# An antibody Fv against a bacterial dihydrolipoamide acyltransferase

The starting design is an antibody Fv that sits on its target mainly through the heavy chain (HC), with a smaller contribution from the light chain (LC). The target is the dihydrolipoamide acyltransferase component of a bacterial branched-chain alpha-keto acid dehydrogenase complex, or a portion of it. Every structure and binding effect described here is a computational prediction, not a measurement.

Target sequence: MAEISFPLPDLGEGLIDATVLEWIVAVGDQVERNQPLVEVETTKSSLELPSPQAGKVLRIHGEPGDTINVGEELIVFEVADDTAGIVGTVPQEAAPKRRVRLSANLDED

Starting design: VH: EVQLVESGGGLVQPGRSLRLSCAASGFDFSKKAMHWVRQAPGKGLEWVSGIISRGTRTDYADSVKGRFTISRDNAKNSLYLQMNSLRAEDTALYYCAKRFYYDLTTGKAISYWGQGTLVTVSS VL: DIQMTQSPSSLSASVGDRVTITCRASQSIRNKLNWFQHKPGKAPKLLIYGASSLNSGVPSRFSGSGSGTDFTLTISSLQPEDFATYYCQQYVGVLARTFGQGTKLEIK

Folding the sequences together gives this model.
């Protein structure tokens, strides 16, 4: 089993962060592709962020009321090794590691 | 290291006002929701108020709504509690606090509390 | 407002005993429950988050269980340093963080 990290995605031009309103999933949950993960708020609106793939939730980042920057680690999944970097993703990101982070070794914000 | 330092407590008469401050350091204060929690002598912990990182949403315990106002100044890394129309039952040690889900530095959930500032409301 | 009710209000036990403290929410909070330990003169210490997740540095004798409205904190083998007051806290909404009234644990 491998870990794969997903950052807060690009939310559109000019938006650089979002505030967590509510986590819809919890650590330990098995989620499917497109399943709602978290409701966030931007300067314009609130939205639900969908899961980019199936997996078991290992970690979540940001308590309700916290702000996370686009590109910072939002959620980490456990996935089967043969699917870690293949389905619906840019290759190379998941290739050699059990755990993939967008900003590996990023200092705490 | 994370530090939260409360100040502004003291002895005041009922009906008066006080403003509490909490100075934060060791983390990106502007990205975190913050809370005030109090403990009256001989009583349990009571959540008083919270404010989201941007400061645009606040919430209050029913016991203080309309009398207390939480605010923050992210440029100064400071959290405030304006306490108006103080009552004897507001006597308590007041803490500022925050909590992380899976803090990026530690990868663990962490709860940080200050040492508290004492407010005594008495004639 | 979500009400949190702890039971018992106080408890005496001997070193080595298994201790169980319960917490009931007035409505479902799913797994959004913290357990805190609070000792006189100290800041409250987070023991358990998400109802059952053990916080870093907390001894494995502490465990949490439950979901929905009914939750349990268990200390499997009580130690002298576990003398404290224990609180549950809900965190289901964006900001409100209601505590239970506390359970004072006294060591015989």
């Amino acid at each position: 089993m491998a870990e794969i990290s997903f950052p807060l995605p690009d939310l559109g031009e000019g938006l650089i962060d979002a505030t967590v309103l509510e986590w819809i999933v919890a650590v330990g949950d098995q989620v499917e592709r497109n399943q709602p993960l978290v409701e966030v708020e931007t300067t314009k609106s609130s939205l639900e962020l969908p899961s980019p793939q199936a997996g078991k939730v290992l970690r979540i980042h940001g308590e309700p009321g916290d702000t996370i920057n686009v590109g910072e680690e939002l959620i980490v999944f456990e996935v089967a090794d043969d699917t870690a970097g293949i389905v619906g993703t840019v290759p190379q990101e998941a290739a050699p590691k059990r755990r993939v982070r967008l900003s590996a070794n990023l200092d705490e914000d | 290291e994370v530090q939260l330092v409360e100040s502004g407590g003291g002895l005041v008469q009922p009906g008066r006002s006080l403003r509490l401050s909490c100075a934060a350091s060791g983390f990106d204060f502007s990205k975190k929701a913050m809370h005030w929690v109090r403990q009256a002598p001989g009583k349990g912990l009571e959540w008083v108020s919270g404010i989201i990182s941007r400061g645009t949403r606040t919430d209050y315990a029913d016991s203080v709504k309309g009398r207390f106002t939480i605010s923050r100044d992210n440029a100064k890394n400071s959290l405030y509690l304006q306490m108006n129309s103080l009552r004897a039952e507001d006597t308590a040690l007041y803490y500022c606090a925050k909590r992380f889900y899976y803090d990026l530095t530690t990868g663990k959930a962490i709860s940080y509390w200050g040492q508290g500032t004492l407010v005594t409301v008495s004639s | 407002d979500i009400q949190m009710t702890q039971s018992p209000s106080s408890l005496s036990a001997s070193v080595g005993d298994r201790v169980t403290i319960t917490c009931r929410a007035s409505q479902s909070i799913r797994n959004k429950l913290n357990w805190f330990q609070h000792k006189p003169g100290k800041a409250p210490k987070l023991l358990i988050y998400g109802a059952s997740s053990l916080n870093s540095g907390v001894p494995s004798r502490f465990s949490g269980s439950g979901s929905g409205t009914d939750f349990t904190l268990t200390i499997s083998s009580l130690q002298p340093e576990d003398f404290a007051t224990y609180y549950c806290q809900q965190y289901v909404g964006v900001l409100a963080r209601t505590f239970g009234q506390g359970t004072k644990l006294e060591i015989k």

Numbering is sequential along each chain. In the first two heavy-chain loops, HC K31, A33 and S53 hydrogen-bond to the target stretch G65–T67. HC K31 and R54 form salt bridges with target D17, and HC R57 with target E41. HC CDR3 lies along target R59–E63, while LC V94 rests on target L21 and LC R30 pairs with target E22. Each variant is built from and compared with the parent, the best design so far.

## The CDR3 loops of both chains

Put simply, HC D28N with LC V94Y is predicted to make the binder stick far less tightly. In the parent, HC D28 has no lasting contact and LC V94 leans on target L21. The variant has no reliable pose. Tyrosine may be too large for the valine's place, but the pairing leaves the cause open, and the parent stays.

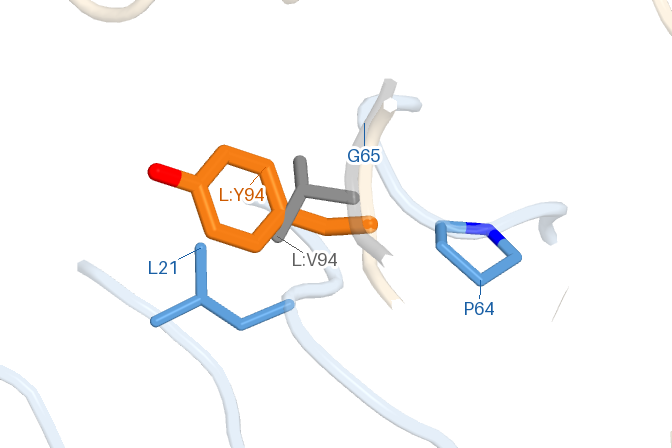
LC V94Y near target L21, P64 and G65, with the old side chain gray, the new one orange and target residues blue. The close-ups each come from a single predicted structure, whose polar contacts are dashed; the text counts only contacts that most of the models share.

Upon HC D103S, the modelled complex forms about as readily. The aspartate grazes target E108, and the serine, in a shifted pose, grazes target E63. HC T105 gains target H61, while HC S53 and Y102 lose packing against target D66 and R59, respectively. The charge seems dispensable, but the replacement is not kept.

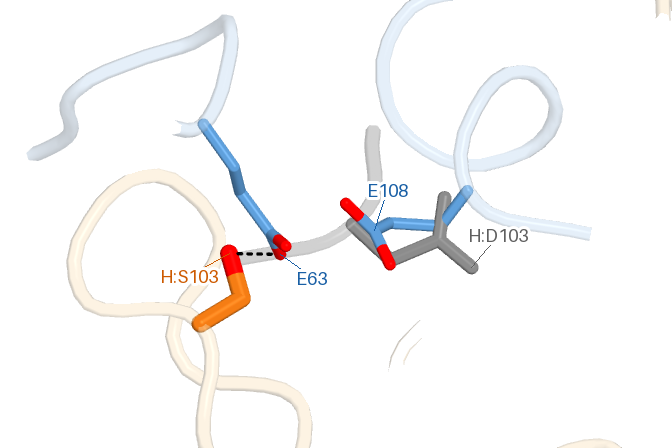
HC D103S with target E63 and E108, the old binder laid onto the new pose.

In terms of predicted binding, LC G93L with LC R97L makes the binder far inferior to the parent. Both original residues only brush target P64, and no dependable pose emerges with the leucines. Losing a flexible glycine or a charged arginine could disturb the loop. The pair is dropped.

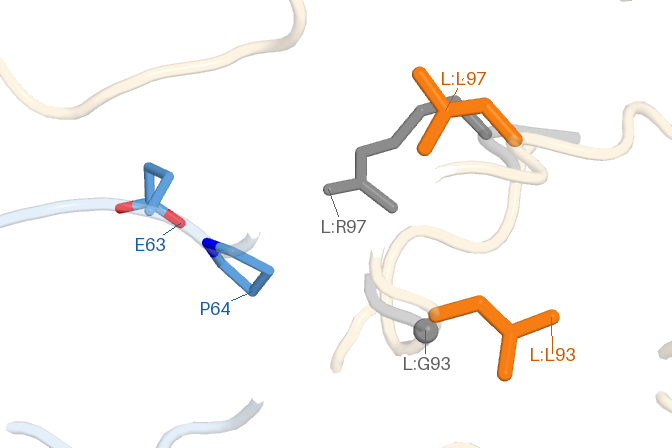
LC G93L and R97L beside target E63 and P64.

Computed binding after HC L104S with HC K108R is improved, and this variant becomes the parent. The leucine packs against target H61, whereas the serine has no persistent contact, and neither does lysine or arginine at HC 108. The contacts do not explain the gain. The pose shifts, perhaps into a better fit, but neither replacement can be credited alone.

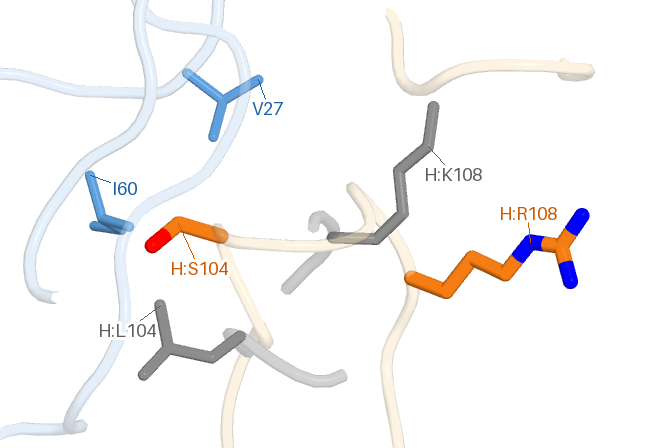
HC L104S and K108R with target V27 and I60, the old binder laid onto the new pose.

For the variant carrying HC Y102R and LC G93K, the predicted verdict is an impaired binder. HC 102 has no stable contact before or after, and the lysine loses the glycine's faint touch on target P64. HC R57 gains target L21, but HC Y101 comes away from target E63 and P64. The harm may therefore be indirect, and the parent is retained.

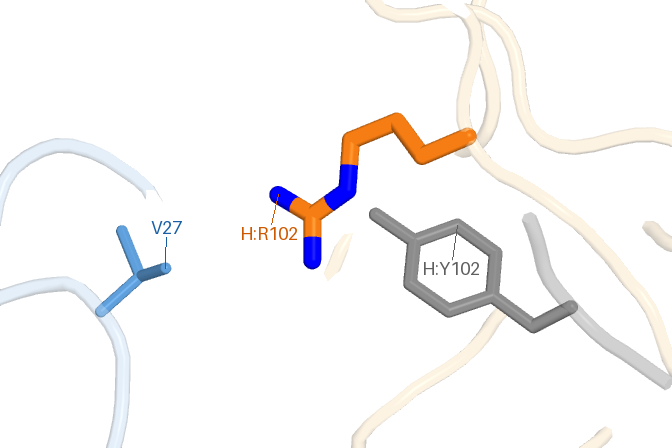
HC Y102R with target V27, the old binder laid onto the new pose.

LC G93P alone is predicted to make the binder stick less tightly, and is not kept. Again the light touch on target P64 disappears, along with the packing of HC Y101 on that residue. Every variant lacking this glycine has fared worse, suggesting that the loop needs its small size or backbone freedom.

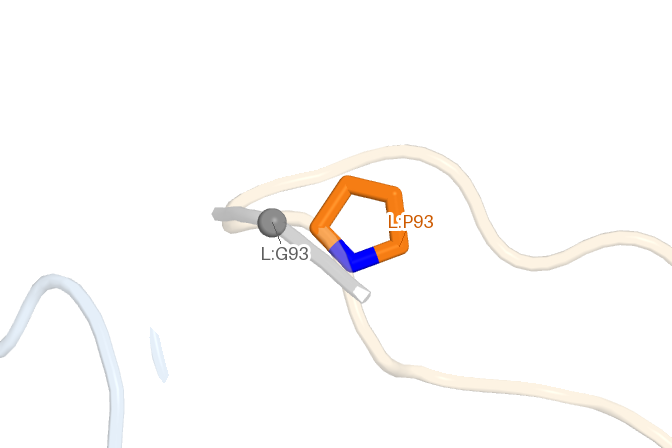
Close-up of LC G93P, with no target residue near enough to be drawn.

## The heavy-chain loops around target E63 to T67

Upon HC S53N with HC Y101D, the modelled complex forms far less readily. The asparagine keeps the backbone-to-backbone bond with target G65 but loses the serine's other hydrogen bonds to G65 and T67. The aspartate trades aromatic packing on target E63 and P64 for a backbone hydrogen bond, and brings its negative charge close to E63. As the pose shifts, HC K31 swaps target D17 for E72. Lost bonds and repulsion could both contribute, and the parent stands.

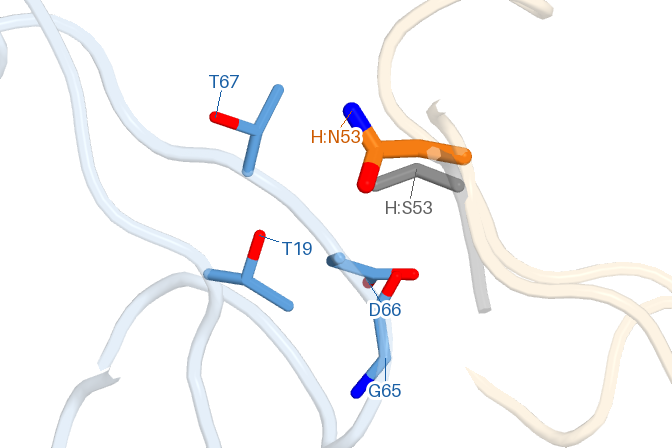
HC S53N among target T19, G65, D66 and T67.

HC Y101H with HC S104F presumably makes the binder far inferior to the parent in predicted binding. The histidine only skims target E63, where the tyrosine covers both E63 and P64. The phenylalanine reaches target H61, which the serine does not, and the pose moves. Either replacement could be responsible, and neither is carried forward.

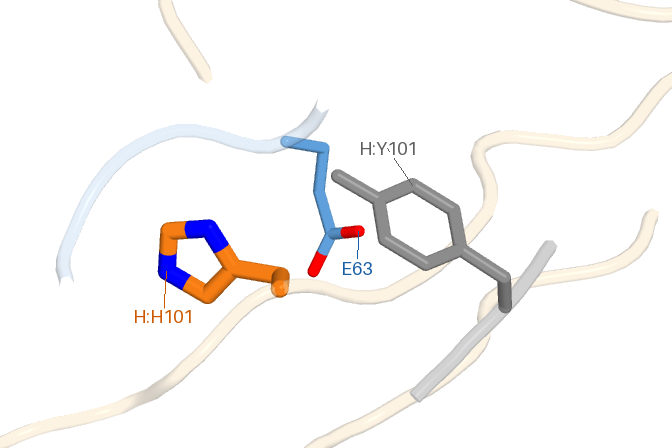
HC Y101H with target E63, the old binder laid onto the new pose.

Predicted binding after HC A33F with HC D103K is greatly reduced. The variant finds no convincing pose and is discarded. In the parent, HC D103 makes no lasting contact, but HC A33 lies against target G65 and hydrogen-bonds through its backbone to D66. So close an approach probably leaves no room for a ring, although the charge reversal may also matter.

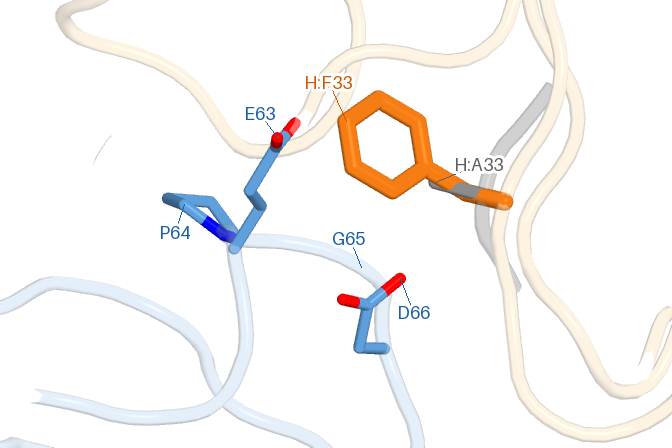
HC A33F next to target E63, P64, G65 and D66.

For HC K31Y with HC R54Y, the computed verdict is a severely impaired binder. HC Y31 preserves the hydrogen bonds to target T67 and N69, but HC Y54 loses the arginine's bond to target T19 and makes no firm contact. Neither tyrosine can form a salt bridge with target D17, and HC Y101 also leaves target P64. The acidic D17 seems to need a positive partner. The parent is unchanged.

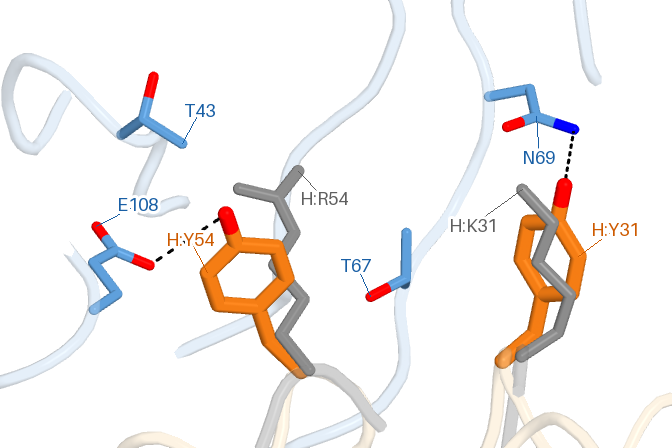
HC K31Y and R54Y with target T43, T67, N69 and E108, the old binder laid onto the new pose.

Put simply, HC S104F by itself is expected to make the binder stick far less tightly, and the serine stays. The ring adds packing on target H61, while HC Y101 loses target P64. This replacement could thus account for the earlier loss alongside HC Y101H. Both leucine and phenylalanine reach H61, and both belong to designs that trail the serine parent, so bulk here may hold the loop in a poorer position.

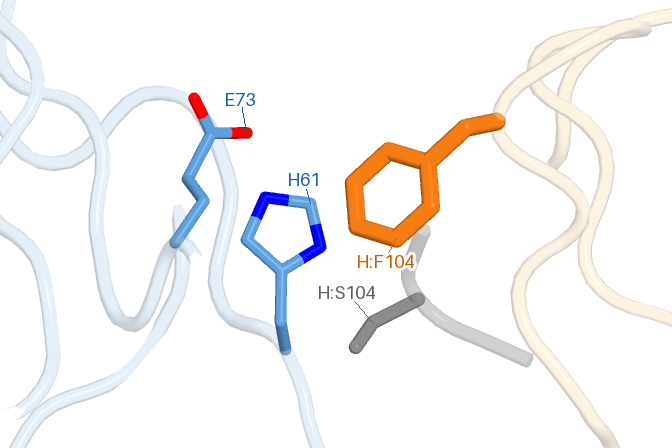
HC S104F with target H61 and E73, the old binder laid onto the new pose.

Upon HC S53Y with HC R54I, the complex is predicted to form far less readily. No credible pose remains, and the pair is set aside. In the parent, the serine fits closely against target G65–T67, and the arginine binds target D17 and T19. Tyrosine probably crowds the first site, while isoleucine offers neither charge nor side-chain hydrogen bonds to the second.

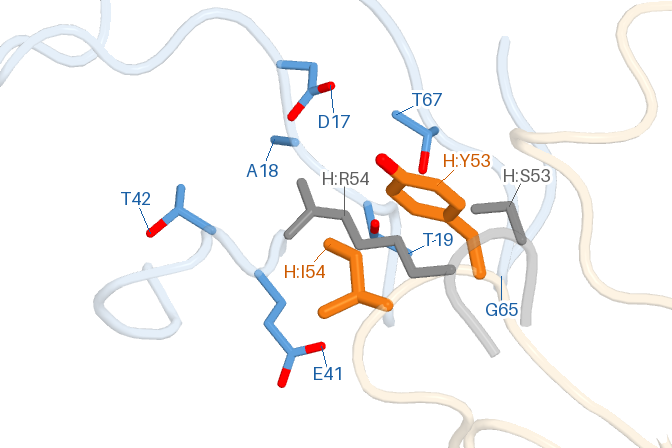
HC S53Y and R54I with target D17, A18, T19, E41, T42, G65 and T67, the variant laid onto the earlier design's pose.

## The surface around target L21 and the flanking loops

In terms of predicted binding, LC V94L makes the binder superior to the parent, and it is adopted. Valine touches target L21, whereas the longer leucine spans L21 and P64, both nonpolar. HC F100 gains target E63, although HC Y101 loses E63 and P64, and LC K32 loses a hydrogen bond to the backbone of target W23. Better filling of the hydrophobic patch probably outweighs these losses.

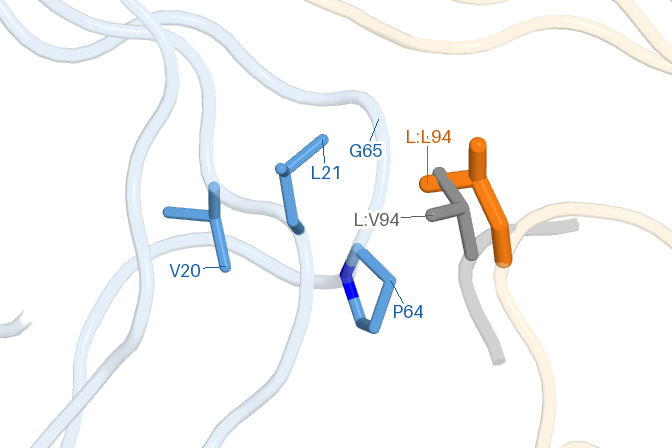
LC V94L with target V20, L21, P64 and G65.

Computed binding after HC Y102D with LC L94F is reduced, so the parent stays. In this parent HC Y102 hydrogen-bonds to target R59 and packs on R59 and H61, while the aspartate merely brushes H61. The phenylalanine reaches the same target L21 and P64 as leucine. HC S53 and F100 also lose packing. The cost may lie in the missing tyrosine, the bulkier residue at LC 94, or both.

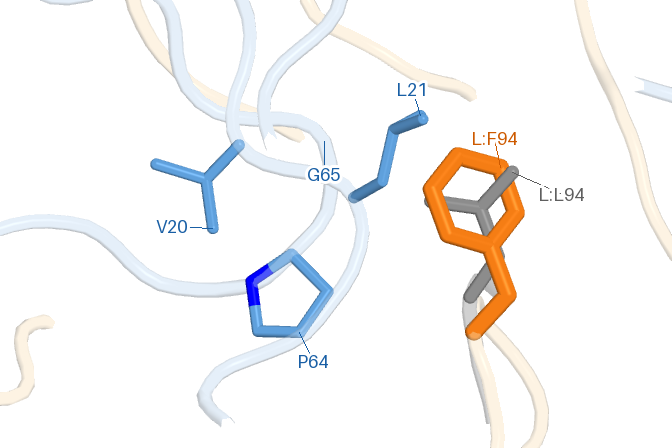
LC L94F with target V20, L21, P64 and G65.

For the HC R57T variant, the predicted verdict is a roughly equivalent binder, and it is not adopted. The salt bridge to target E41 disappears, and threonine supplies nothing in its place. HC Y101 gains target I60, G62 and E63, while HC F100 loses E63. Either the bridge is worth little or the new packing compensates.

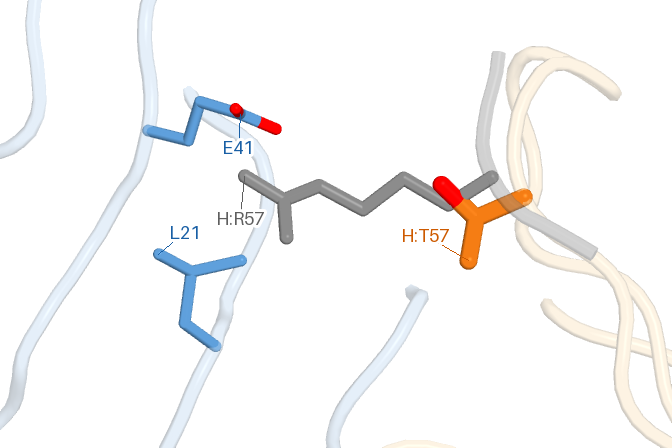
HC R57T near target L21 and E41.

Put simply, HC Y102F with HC G107I is predicted to make the binder stick more tightly, and this becomes the parent. The phenylalanine gives up the tyrosine's contacts with target R59 and H61, and HC 107 makes no sustained contact either way. Elsewhere, HC I52 gains target T19 and HC R54 gains packing on target E41 and T42, while HC F100 leaves target E63 and LC R30 loses its bridge to target E22. A reshaped HC CDR3 may seat HC CDR2 better, but the two replacements cannot be separated.

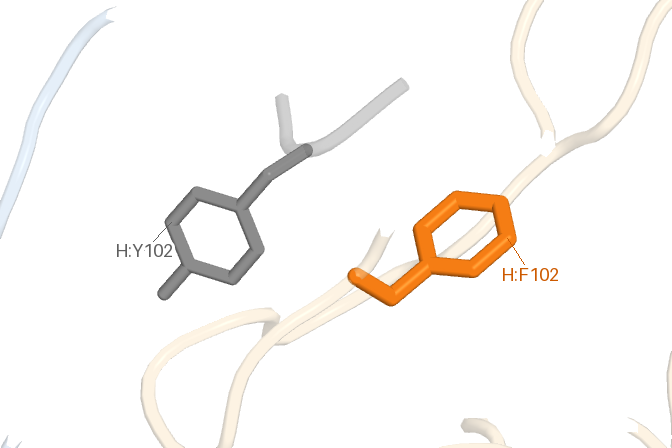
HC Y102F, the old binder laid onto the new pose, with no target residue near enough to be drawn.

Upon HC I52F with HC R54K, the modelled complex forms about as readily. The phenylalanine adds target L21 to the isoleucine's T19 and G65. The lysine keeps the bridge to target D17 and touches T67, but loses the arginine's hold on T19, E41 and T42. The pose shifts, and HC K31 loses target D17, among other exchanges. Gains and losses may cancel, and the parent is retained.

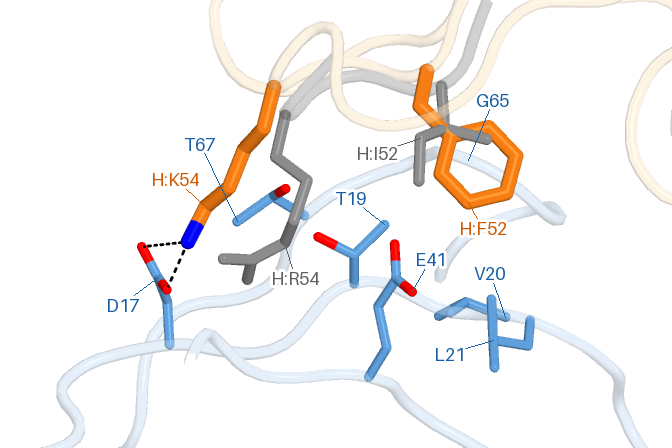
HC I52F and R54K with target D17, T19, V20, L21, E41, G65 and T67.

## What the target wants from a binder

The best design carries HC Y102F, L104S, G107I and K108R, together with LC V94L. It is predicted to bind far better than the starting design, and its interface is modelled with confidence.

Final design: VH: EVQLVESGGGLVQPGRSLRLSCAASGFDFSKKAMHWVRQAPGKGLEWVSGIISRGTRTDYADSVKGRFTISRDNAKNSLYLQMNSLRAEDTALYYCAKRFYFDSTTIRAISYWGQGTLVTVSS VL: DIQMTQSPSSLSASVGDRVTITCRASQSIRNKLNWFQHKPGKAPKLLIYGASSLNSGVPSRFSGSGSGTDFTLTISSLQPEDFATYYCQQYVGLLARTFGQGTKLEIK

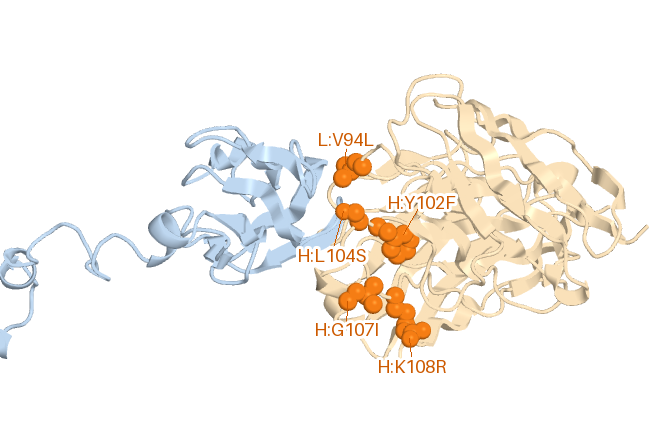
The whole final complex, with the target pale blue, the binder pale orange and the side chains that differ from the start as orange spheres.

The predictions favor a close, hydrogen-bonded fit against target G65–T67, with a small residue at HC 33 and serine at HC 53. They also favor positive side chains facing the target's acidic residues: HC K31 and R54 at D17, HC K32 at D66 and HC R99 at E63. HC R54 also reaches target T19 and E41, though lysine is tolerated there alongside HC F52. The bridge from HC R57 to target E41 appears optional.

For packing, the predictions favor leucine at LC 94 across target L21 and P64, a hydrophobic residue at HC 52 over target T19 and G65, and tyrosine at HC 101 beside target E63 and P64. Glycine at LC 93, serine at HC 104 and the pairing of HC F102 with I107 seem to help through loop shape more than direct contact.

The predictions argue against bulk at HC 104, even when it adds a contact, and against replacing LC G93. Less certainly, because the evidence comes from paired replacements, they disfavor rings at HC 33, HC 53 and LC 94, a negative charge beside target E63, and leaving target D17 without a positive partner.